# Fitting a nanobody to a sigma-70 domain protein

How does a binder cover greasy side chains and exposed backbone while accommodating the charges around them? That was the problem posed by this site, a patch of helices and loops on an RNA polymerase sigma-70 region 2 domain-containing protein from Synechococcaceae.

Target sequence: MHPSVRQWLERSRRHAPLPKRTVLELARTIQCWQQHPAGPAQAPRAIQQRGLRARDRLVRHNLALVGFTWRKQHSGLSPEDAATADALQEAALNLLRAAEKFDPTRGYRFSTYASFWIRRGLLRFCQRDRRCIAFPREQAALVLKAEQLSEERMRCNGIGPSLSWLAAQLSTRKQPIAPAQLEALIRSWNHTQTCSIEAFAF

Starting nanobody: EVQLVESGGGVVQPGGSLRLSCAASGFTFNDHRMYWYRQAAGIERELIATINSDGSAYYVDSVKGRFTISRDNSENTMYLQMNSLRAEDTGLYYCARDSELLPFLLYWGQGTLVTVSS

The two are predicted to dock like this:
């Protein structure tokens, strides 16, 4: 294992997991900042600082989840490569975004929600740095749009979408998309299964 | 293909009870978090209960103490026991499964109607 990767993983384990009650308290403090009526950048300084400290604490005590997700789902990030430490760090920045967006009232545990963000950060680093099998650019853009629409629907309506709803939103005059095609594309993006390019041709 | 089929809806008097079922197929049921949602007329669907693969459960405040979510992994079925039913519990009840594909993306059932009327 490269020394930079070892050092990153050791540092990520310095803080014990937080009690569930503490996670909820931190999440509410972060939401007070992130959902402030004036917006997060214009919120009173005390609210911003409390929100930032709460976010950093939630992230620090969950950094081990980055290494766990990398070991479970990595596909081009060798432990012998120094660049893997950079990928882990970028995934930790996505964990920061997960902490900012997490709503504890939606029935998800933070670790479950955060794992999607961490995996996304690792995959985007691989694709940008050419360390993973190349994923077709149009298809990657479609998956990223699907993620944005899913998050927006939860934010605006408080309910998760269906594949049928997402497929309808993503279909265009040029390219209708069946729900089964969208599912197969997302699975291939998530490295759960490789699908042929013809199966994703819209 | 993932299929979720709700059953057990019907007409019941206030204070009565119903047991809803959600039969699941096309996936390994044991590994998935399951949800119950409901939709009253003119209102968006709302989460009412969640059950994790380990059987741990979460309830919204409006149903705590009256509703019980459970699962039978050997029968690939989730249940919702509804007691002390009220008129405001009237609506379509949907089961849903975490897709684990994207954040918040769910597989949905077709719904079963519950009517609470005197």
């Amino acid at each position: 294992m490269h020394p930079s990767v070892r050092q990153w993983l050791e540092r990520s384990r310095r803080h014990a997991p937080l009690p569930k009650r503490t996670v909820l308290e931190l999440a509410r403090t972060i939401q007070c900042w992130q959902q402030h009526p004036a917006g997060p950048a214009q919120a009173p300084r005390a609210i911003q600082q409390r929100g930032l400290r709460a976010r950093d604490r939630l992230v620090r005590h969950n950094l081990a989840l980055v290494g766990f997700t990398w070991r479970k789902q990595h596909s081009g990030l060798s432990p012998e490569d120094a660049a893997t430490a950079d990928a882990l760090q970028e995934a930790a920045l996505n964990l920061l975004r997960a902490a900012e967006k997490f709503d504890p009232t939606r029935g998800y545990r933070f670790s479950t929600y955060a794992s999607f963000w961490i995996r996304r950060g690792l995959l985007r680093f691989c694709q940008r740095d050419r360390r993973c099998i190349a994923f077709p650019r149009e298809q990657a853009a479609l998956v990223l749009k699907a993620e944005q629409l899913s998050e927006e629907r939860m934010r605006c309506n408080g309910i998760g979408p269906s594949l049928s709803w997402l497929a309808a939103q993503l279909s265009t005059r040029k390219q209708p998309i069946a729900p089964a095609q969208l599912e197969a594309l997302i699975r291939s993006w998530n490295h759960t299964q490789t699908c042929s390019i013809e199966a994703f041709a819209f | 293909e993932v299929q979720l089929v709700e059953s057990g809806g019907g007409v019941v008097q206030p204070g009565g009870s119903l047991r809803l079922s959600c039969a699941a197929s096309g996936f390994t049921f044991n590994d998935h978090r399951m949800y119950w949602y409901r939709q009253a007329a003119g209102i968006e669907r709302e989460l009412i209960a969640t059950i994790n693969s380990d059987g741990s459960a979460y309830y919204v405040d409006s149903v705590k103490g009256r509703f019980t979510i459970s699962r039978d992994n050997s029968e690939n079925t989730m249940y919702l026991q509804m007691n002390s039913l009220r008129a405001e519990d009237t609506g379509l009840y949907y089961c849903a499964r975490d897709s684990e594909l994207l954040p918040f993306l769910l597989y949905w059932g077709q719904g079963t109607l519950v009517t609470v009327s005197s």

Every structure and every shift in binding described here was computed, and none was checked by experiment. Numbering runs sequentially along each chain, without an antibody scheme.

At the start, the binder's CDR3 made most of the contacts, from Leu101 to Tyr107, while framework residues Tyr37, Arg45 and Trp108 gathered around target Ile159. Each variant made one change to the incumbent, the best design so far.

## Leu105→Pro

With Leu105→Pro in CDR3, the variant came out far behind in the prediction. Leucine had nestled against target Pro161, Ser162, Leu163 and Leu166; with proline, no reliable binding arrangement emerged. Proline shortens the side chain's reach and constrains the backbone, and either could have hurt.

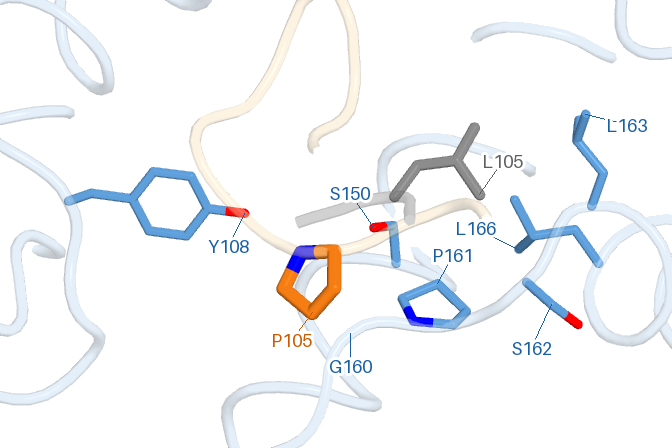
Leu105→Pro laid onto the earlier pose, with the old side chain gray, the new one orange and target residues, including Pro161 and Leu163, blue. Each close-up shows one of several predicted models, with close polar atoms joined by dashes; the text counts only contacts that most of the models share.

## Leu105→Phe

Leu105→Phe also fell far behind the starting design, and the model could not place the binder with certainty. Phenylalanine is hydrophobic too, so its broad, rigid ring probably did not suit the space beside target Leu163 and Leu166.

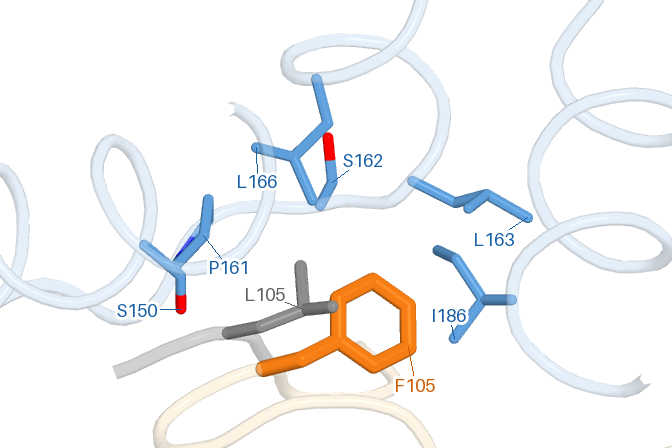
Leu105→Phe beside target Pro161, Ser162, Leu163 and Leu166.

## Leu102→Lys

The prediction put Leu102→Lys, also in CDR3, far behind. Leucine had rested on target Ala146, Glu147 and Ile186, whereas lysine yielded no trustworthy complex. Despite the nearby glutamate, burying a charge here may have been too costly.

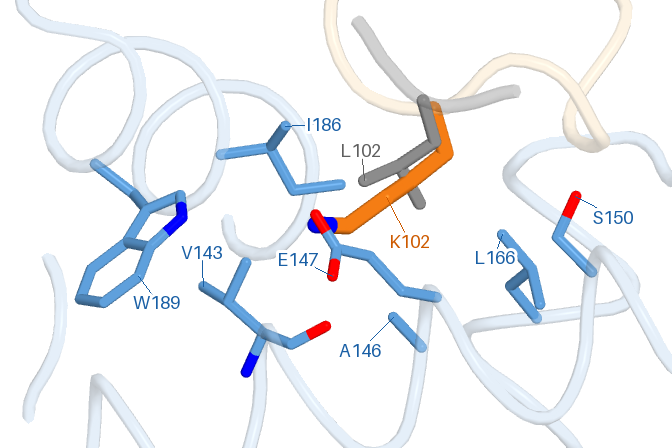
Leu102→Lys laid onto the earlier pose, near target Ala146, Glu147 and Ile186.

## Leu102→Thr

What about an uncharged replacement, Leu102→Thr? It too came out far behind, with the binder's placement uncertain. Short, branched and partly polar, threonine presumably could not reproduce leucine's fit against target Ala146 and Ile186.

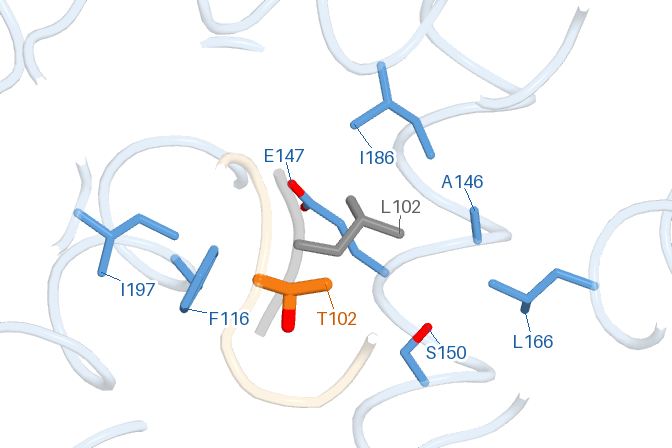
Leu102→Thr among target Ala146, Glu147 and Ile186.

## Ala57→Thr

In CDR2, Ala57→Thr came out about level in the prediction. Neither side chain kept a consistent contact with the target, and the starting design remained the incumbent.

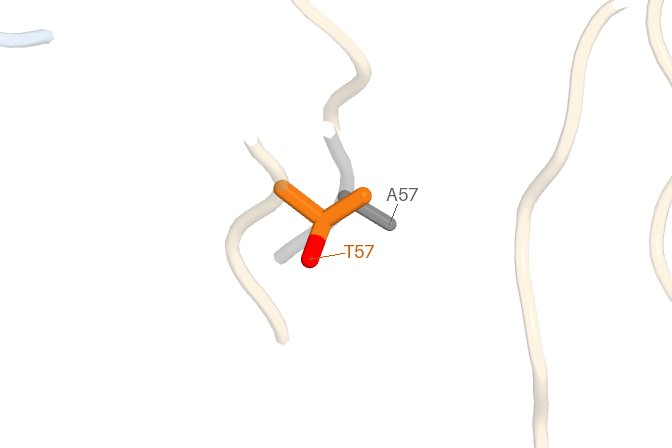
Ala57→Thr, with no target residue near enough to draw.

## Asn52→Asp

Asn52→Asp, also in CDR2, came out ahead and became the incumbent. Asparagine had only grazed target Arg109, but aspartate formed a salt bridge with it. The negative charge may also have eased repulsion between that arginine and binder Arg33. Elsewhere, binder Tyr58 settled against target Gly107.

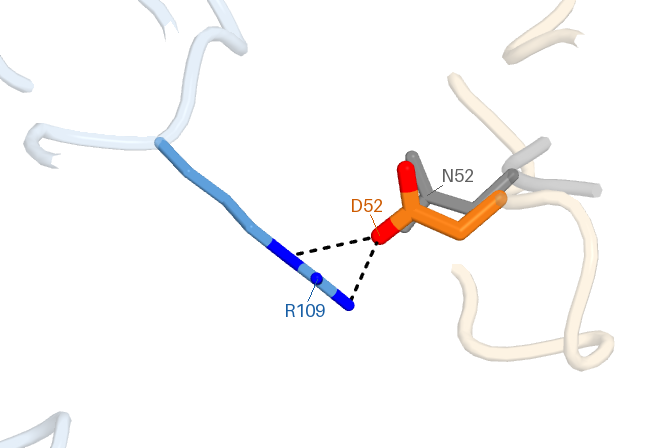
Asn52→Asp beside target Arg109.

## Pro103→Thr

Made on the Asp52 incumbent, Pro103→Thr landed far behind in the prediction. In the starting complex, this CDR3 proline had leaned on target Phe116, its backbone hydrogen-bonded to target Ser150. Threonine gave no dependable pose, perhaps because this version of the binder relied on proline's stiffness.

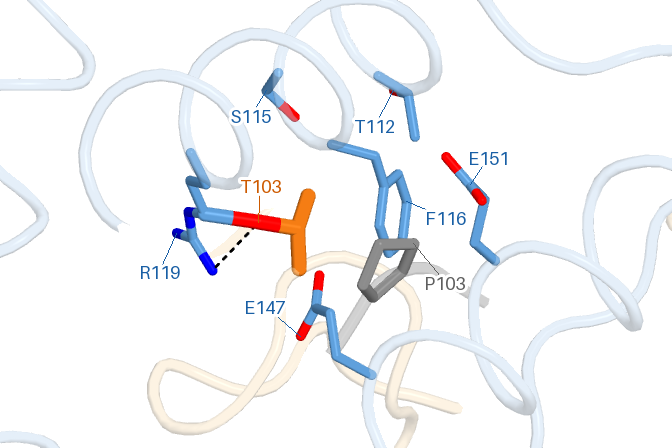
Pro103→Thr near target Thr112, Phe116 and Arg119.

## Glu100→Asp

The CDR3 change Glu100→Asp came out behind and was dropped. Glutamate had brushed target Asn190, and the shorter aspartate brushed both Asn190 and target Arg119. Such faint contacts did not explain the loss.

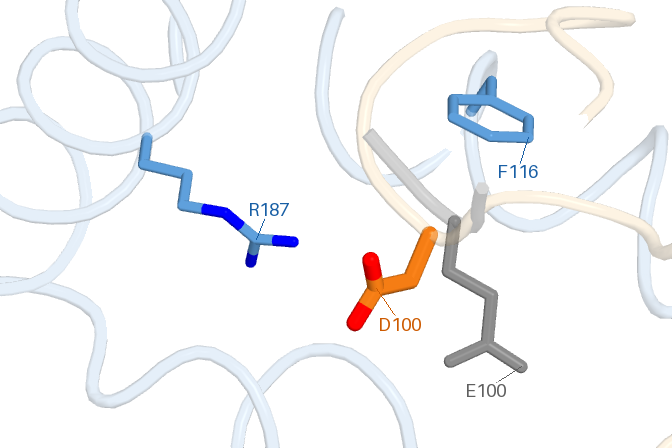
Glu100→Asp with target Phe116 and Arg187.

## Phe29→Ser

Phe29→Ser, in CDR1, finished ahead in the prediction and was carried forward with Asp52. Neither residue steadily touched the target, so the effect was probably indirect. Binder Tyr37 gained a hydrogen bond to the backbone of target Gly158, while binder Leu101 and Phe104 picked up target Leu163 and Phe116, respectively. Binder Tyr107 lost its hydrogen bond to target Glu183.

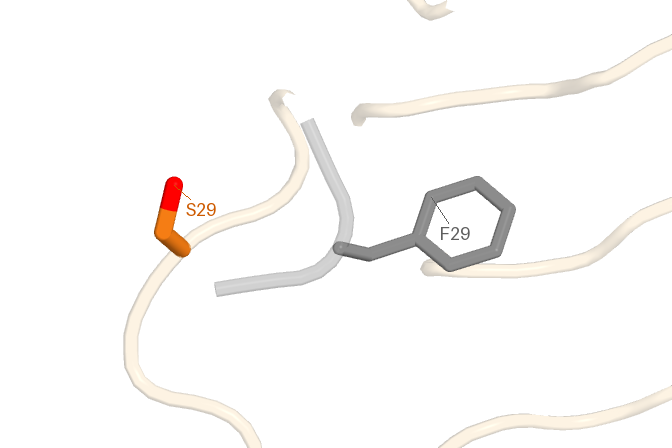
Phe29→Ser, with the old binder laid onto the new pose and no target residue close enough to show.

## Pro103→Thr with Ser29

On the Ser29 incumbent, Pro103→Thr came out ahead and was kept. Both residues lay against target Phe116, and binder Asp52 lost its packing on target Arg109 while retaining the salt bridge, so the contacts offered no clear reason for the gain. Only Ser29 distinguished this variant from the earlier threonine one: a change's predicted value could depend on a residue in another loop.

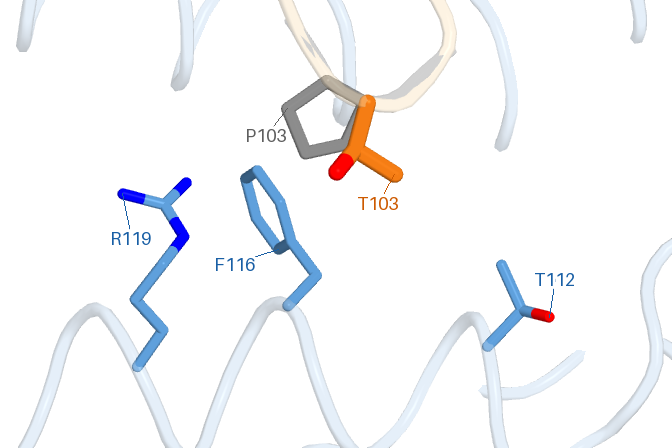
Pro103→Thr beside target Thr112, Phe116 and Arg119.

## Asp52→Asn

The reversal Asp52→Asn ran about even with the incumbent, so Asp52 stayed. Its salt bridge to target Arg109 dwindled to a glancing touch. An interaction that had accompanied an earlier gain apparently mattered less once Ser29 and Thr103 were present.

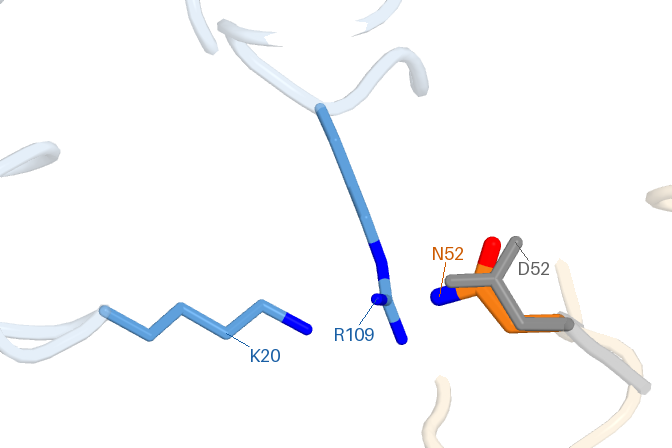
Asp52→Asn near target Lys20 and Arg109.

## Thr103→Gly

Thr103→Gly came out behind in the prediction. Glycine made a backbone hydrogen bond to target Ser150 but gave up the contact with target Phe116. Binder Arg33 also no longer sat close to target Arg109. Lost packing or a floppier loop may have outweighed both apparent benefits.

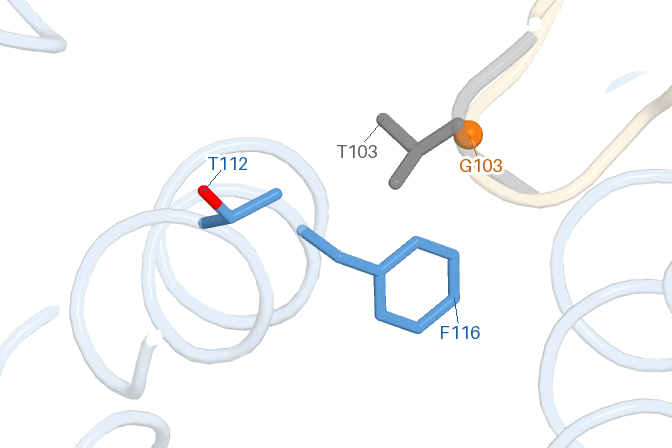
Thr103→Gly with target Thr112 and Phe116.

## Glu100→Asp with Ser29 and Thr103

Tried on this incumbent, Glu100→Asp came out roughly level, and glutamate was retained. Either acid now formed a salt bridge with target Arg187, suggesting that side-chain length mattered little in this setting.

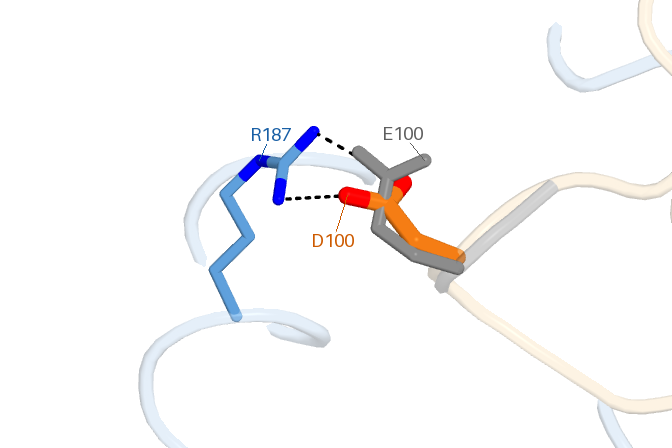
Glu100→Asp beside target Arg187.

## Leu105→Val

The prediction left Leu105→Val far behind. Leucine had pressed against target Ser162, Leu163 and Leu166; the shorter valine merely skimmed target Ser150, Pro161, Leu163 and Leu166. The binder shifted, its Arg33 leaving target Gly107, Tyr108 and Arg109 for Ser115, and its Asp31 and Tyr35 meeting target His74 and Phe116. Leucine's shape seemed to help anchor the pose.

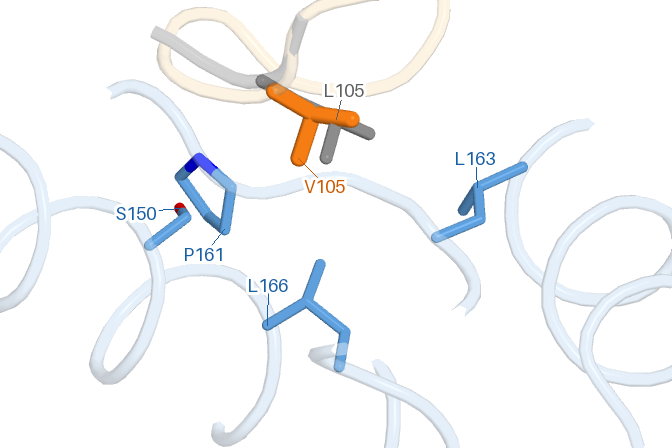
Leu105→Val near target Ser150, Pro161, Leu163 and Leu166, with the old binder laid onto the new pose.

## Phe104→Arg

Next door in CDR3, Phe104→Arg came out far behind. The ring had sat among target Tyr108, Tyr113, Phe116, Ser150, Glu151 and Met154. Arginine produced no convincing complex, plausibly because this aromatic-rich pocket could not compensate for taking its charge out of water.

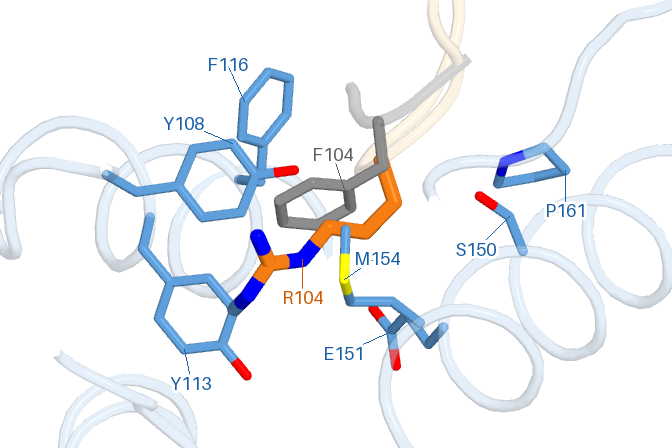
Phe104→Arg among target Tyr108, Tyr113, Phe116 and Met154.

## Phe104→Met

Phe104→Met ended behind the incumbent in the prediction, though less severely. Methionine reached the same target residues, and binder Leu105 regained contact with target Pro161. A flexible hydrophobic chain could occupy the pocket, but probably matched its aromatic walls less well than a flat ring.

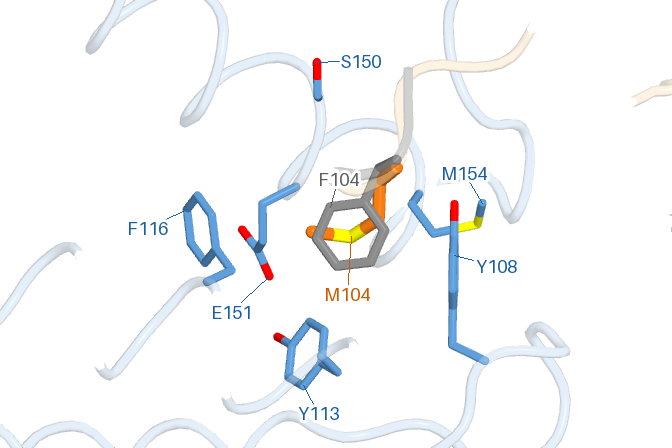
Phe104→Met among target Tyr108, Tyr113, Phe116 and Met154.

## Asp54→Asn

In CDR2, Asp54→Asn came out about even and was not adopted. Aspartate had formed a salt bridge with target Arg109, whereas asparagine held no lasting contact. Binder Asp52 may have sufficed to partner that arginine.

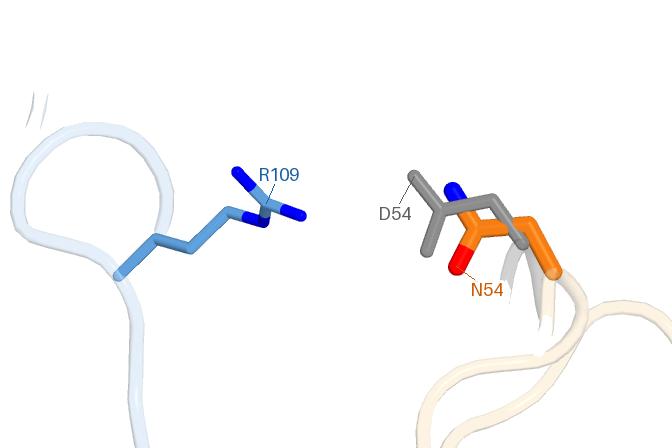
Asp54→Asn beside target Arg109.

## Phe29→Ser, Asn52→Asp and Pro103→Thr together

The best design overall carried these three changes and came out far ahead of the start in the prediction, with a confidently modelled interface.

Final sequence: EVQLVESGGGVVQPGGSLRLSCAASGFTSNDHRMYWYRQAAGIERELIATIDSDGSAYYVDSVKGRFTISRDNSENTMYLQMNSLRAEDTGLYYCARDSELLTFLLYWGQGTLVTVSS

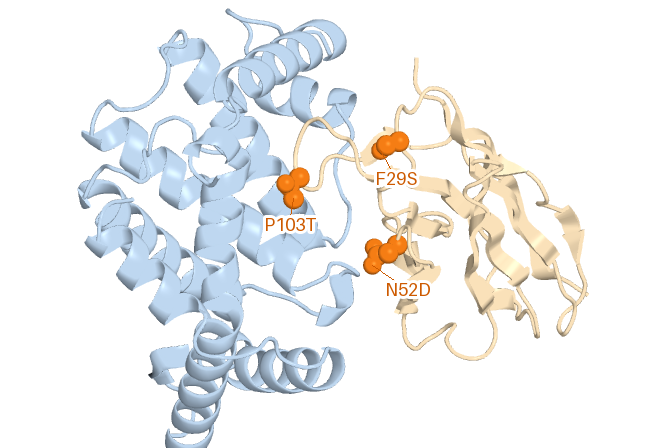
The final complex, with the target pale blue, the binder pale orange, and binder Ser29, Asp52 and Thr103 side chains as orange spheres.

So what did this target want? The predictions favored a closely fitted hydrophobic CDR3: leucine at 102 against target Ala146 and Ile186, phenylalanine at 104 among target Tyr108, Tyr113 and Phe116, and leucine at 105 against target Leu163 and Leu166. Binder Leu101, Leu106, Tyr37 and Trp108 extended that surface, though none was varied.

At binder position 103, the predictions favored a side chain against target Phe116, with threonine beating proline only alongside Ser29. Binder acids at 52, 54 and 100 paired with target Arg109 and Arg187, although either CDR2 acid could be neutralized singly with little predicted effect in the final design.

The changes to avoid, on these predictions, were positive charge at binder position 102 or 104, a short polar residue at 102, glycine at 103, loss of the ring at 104, and a smaller or bulkier residue at 105, even a hydrophobic one.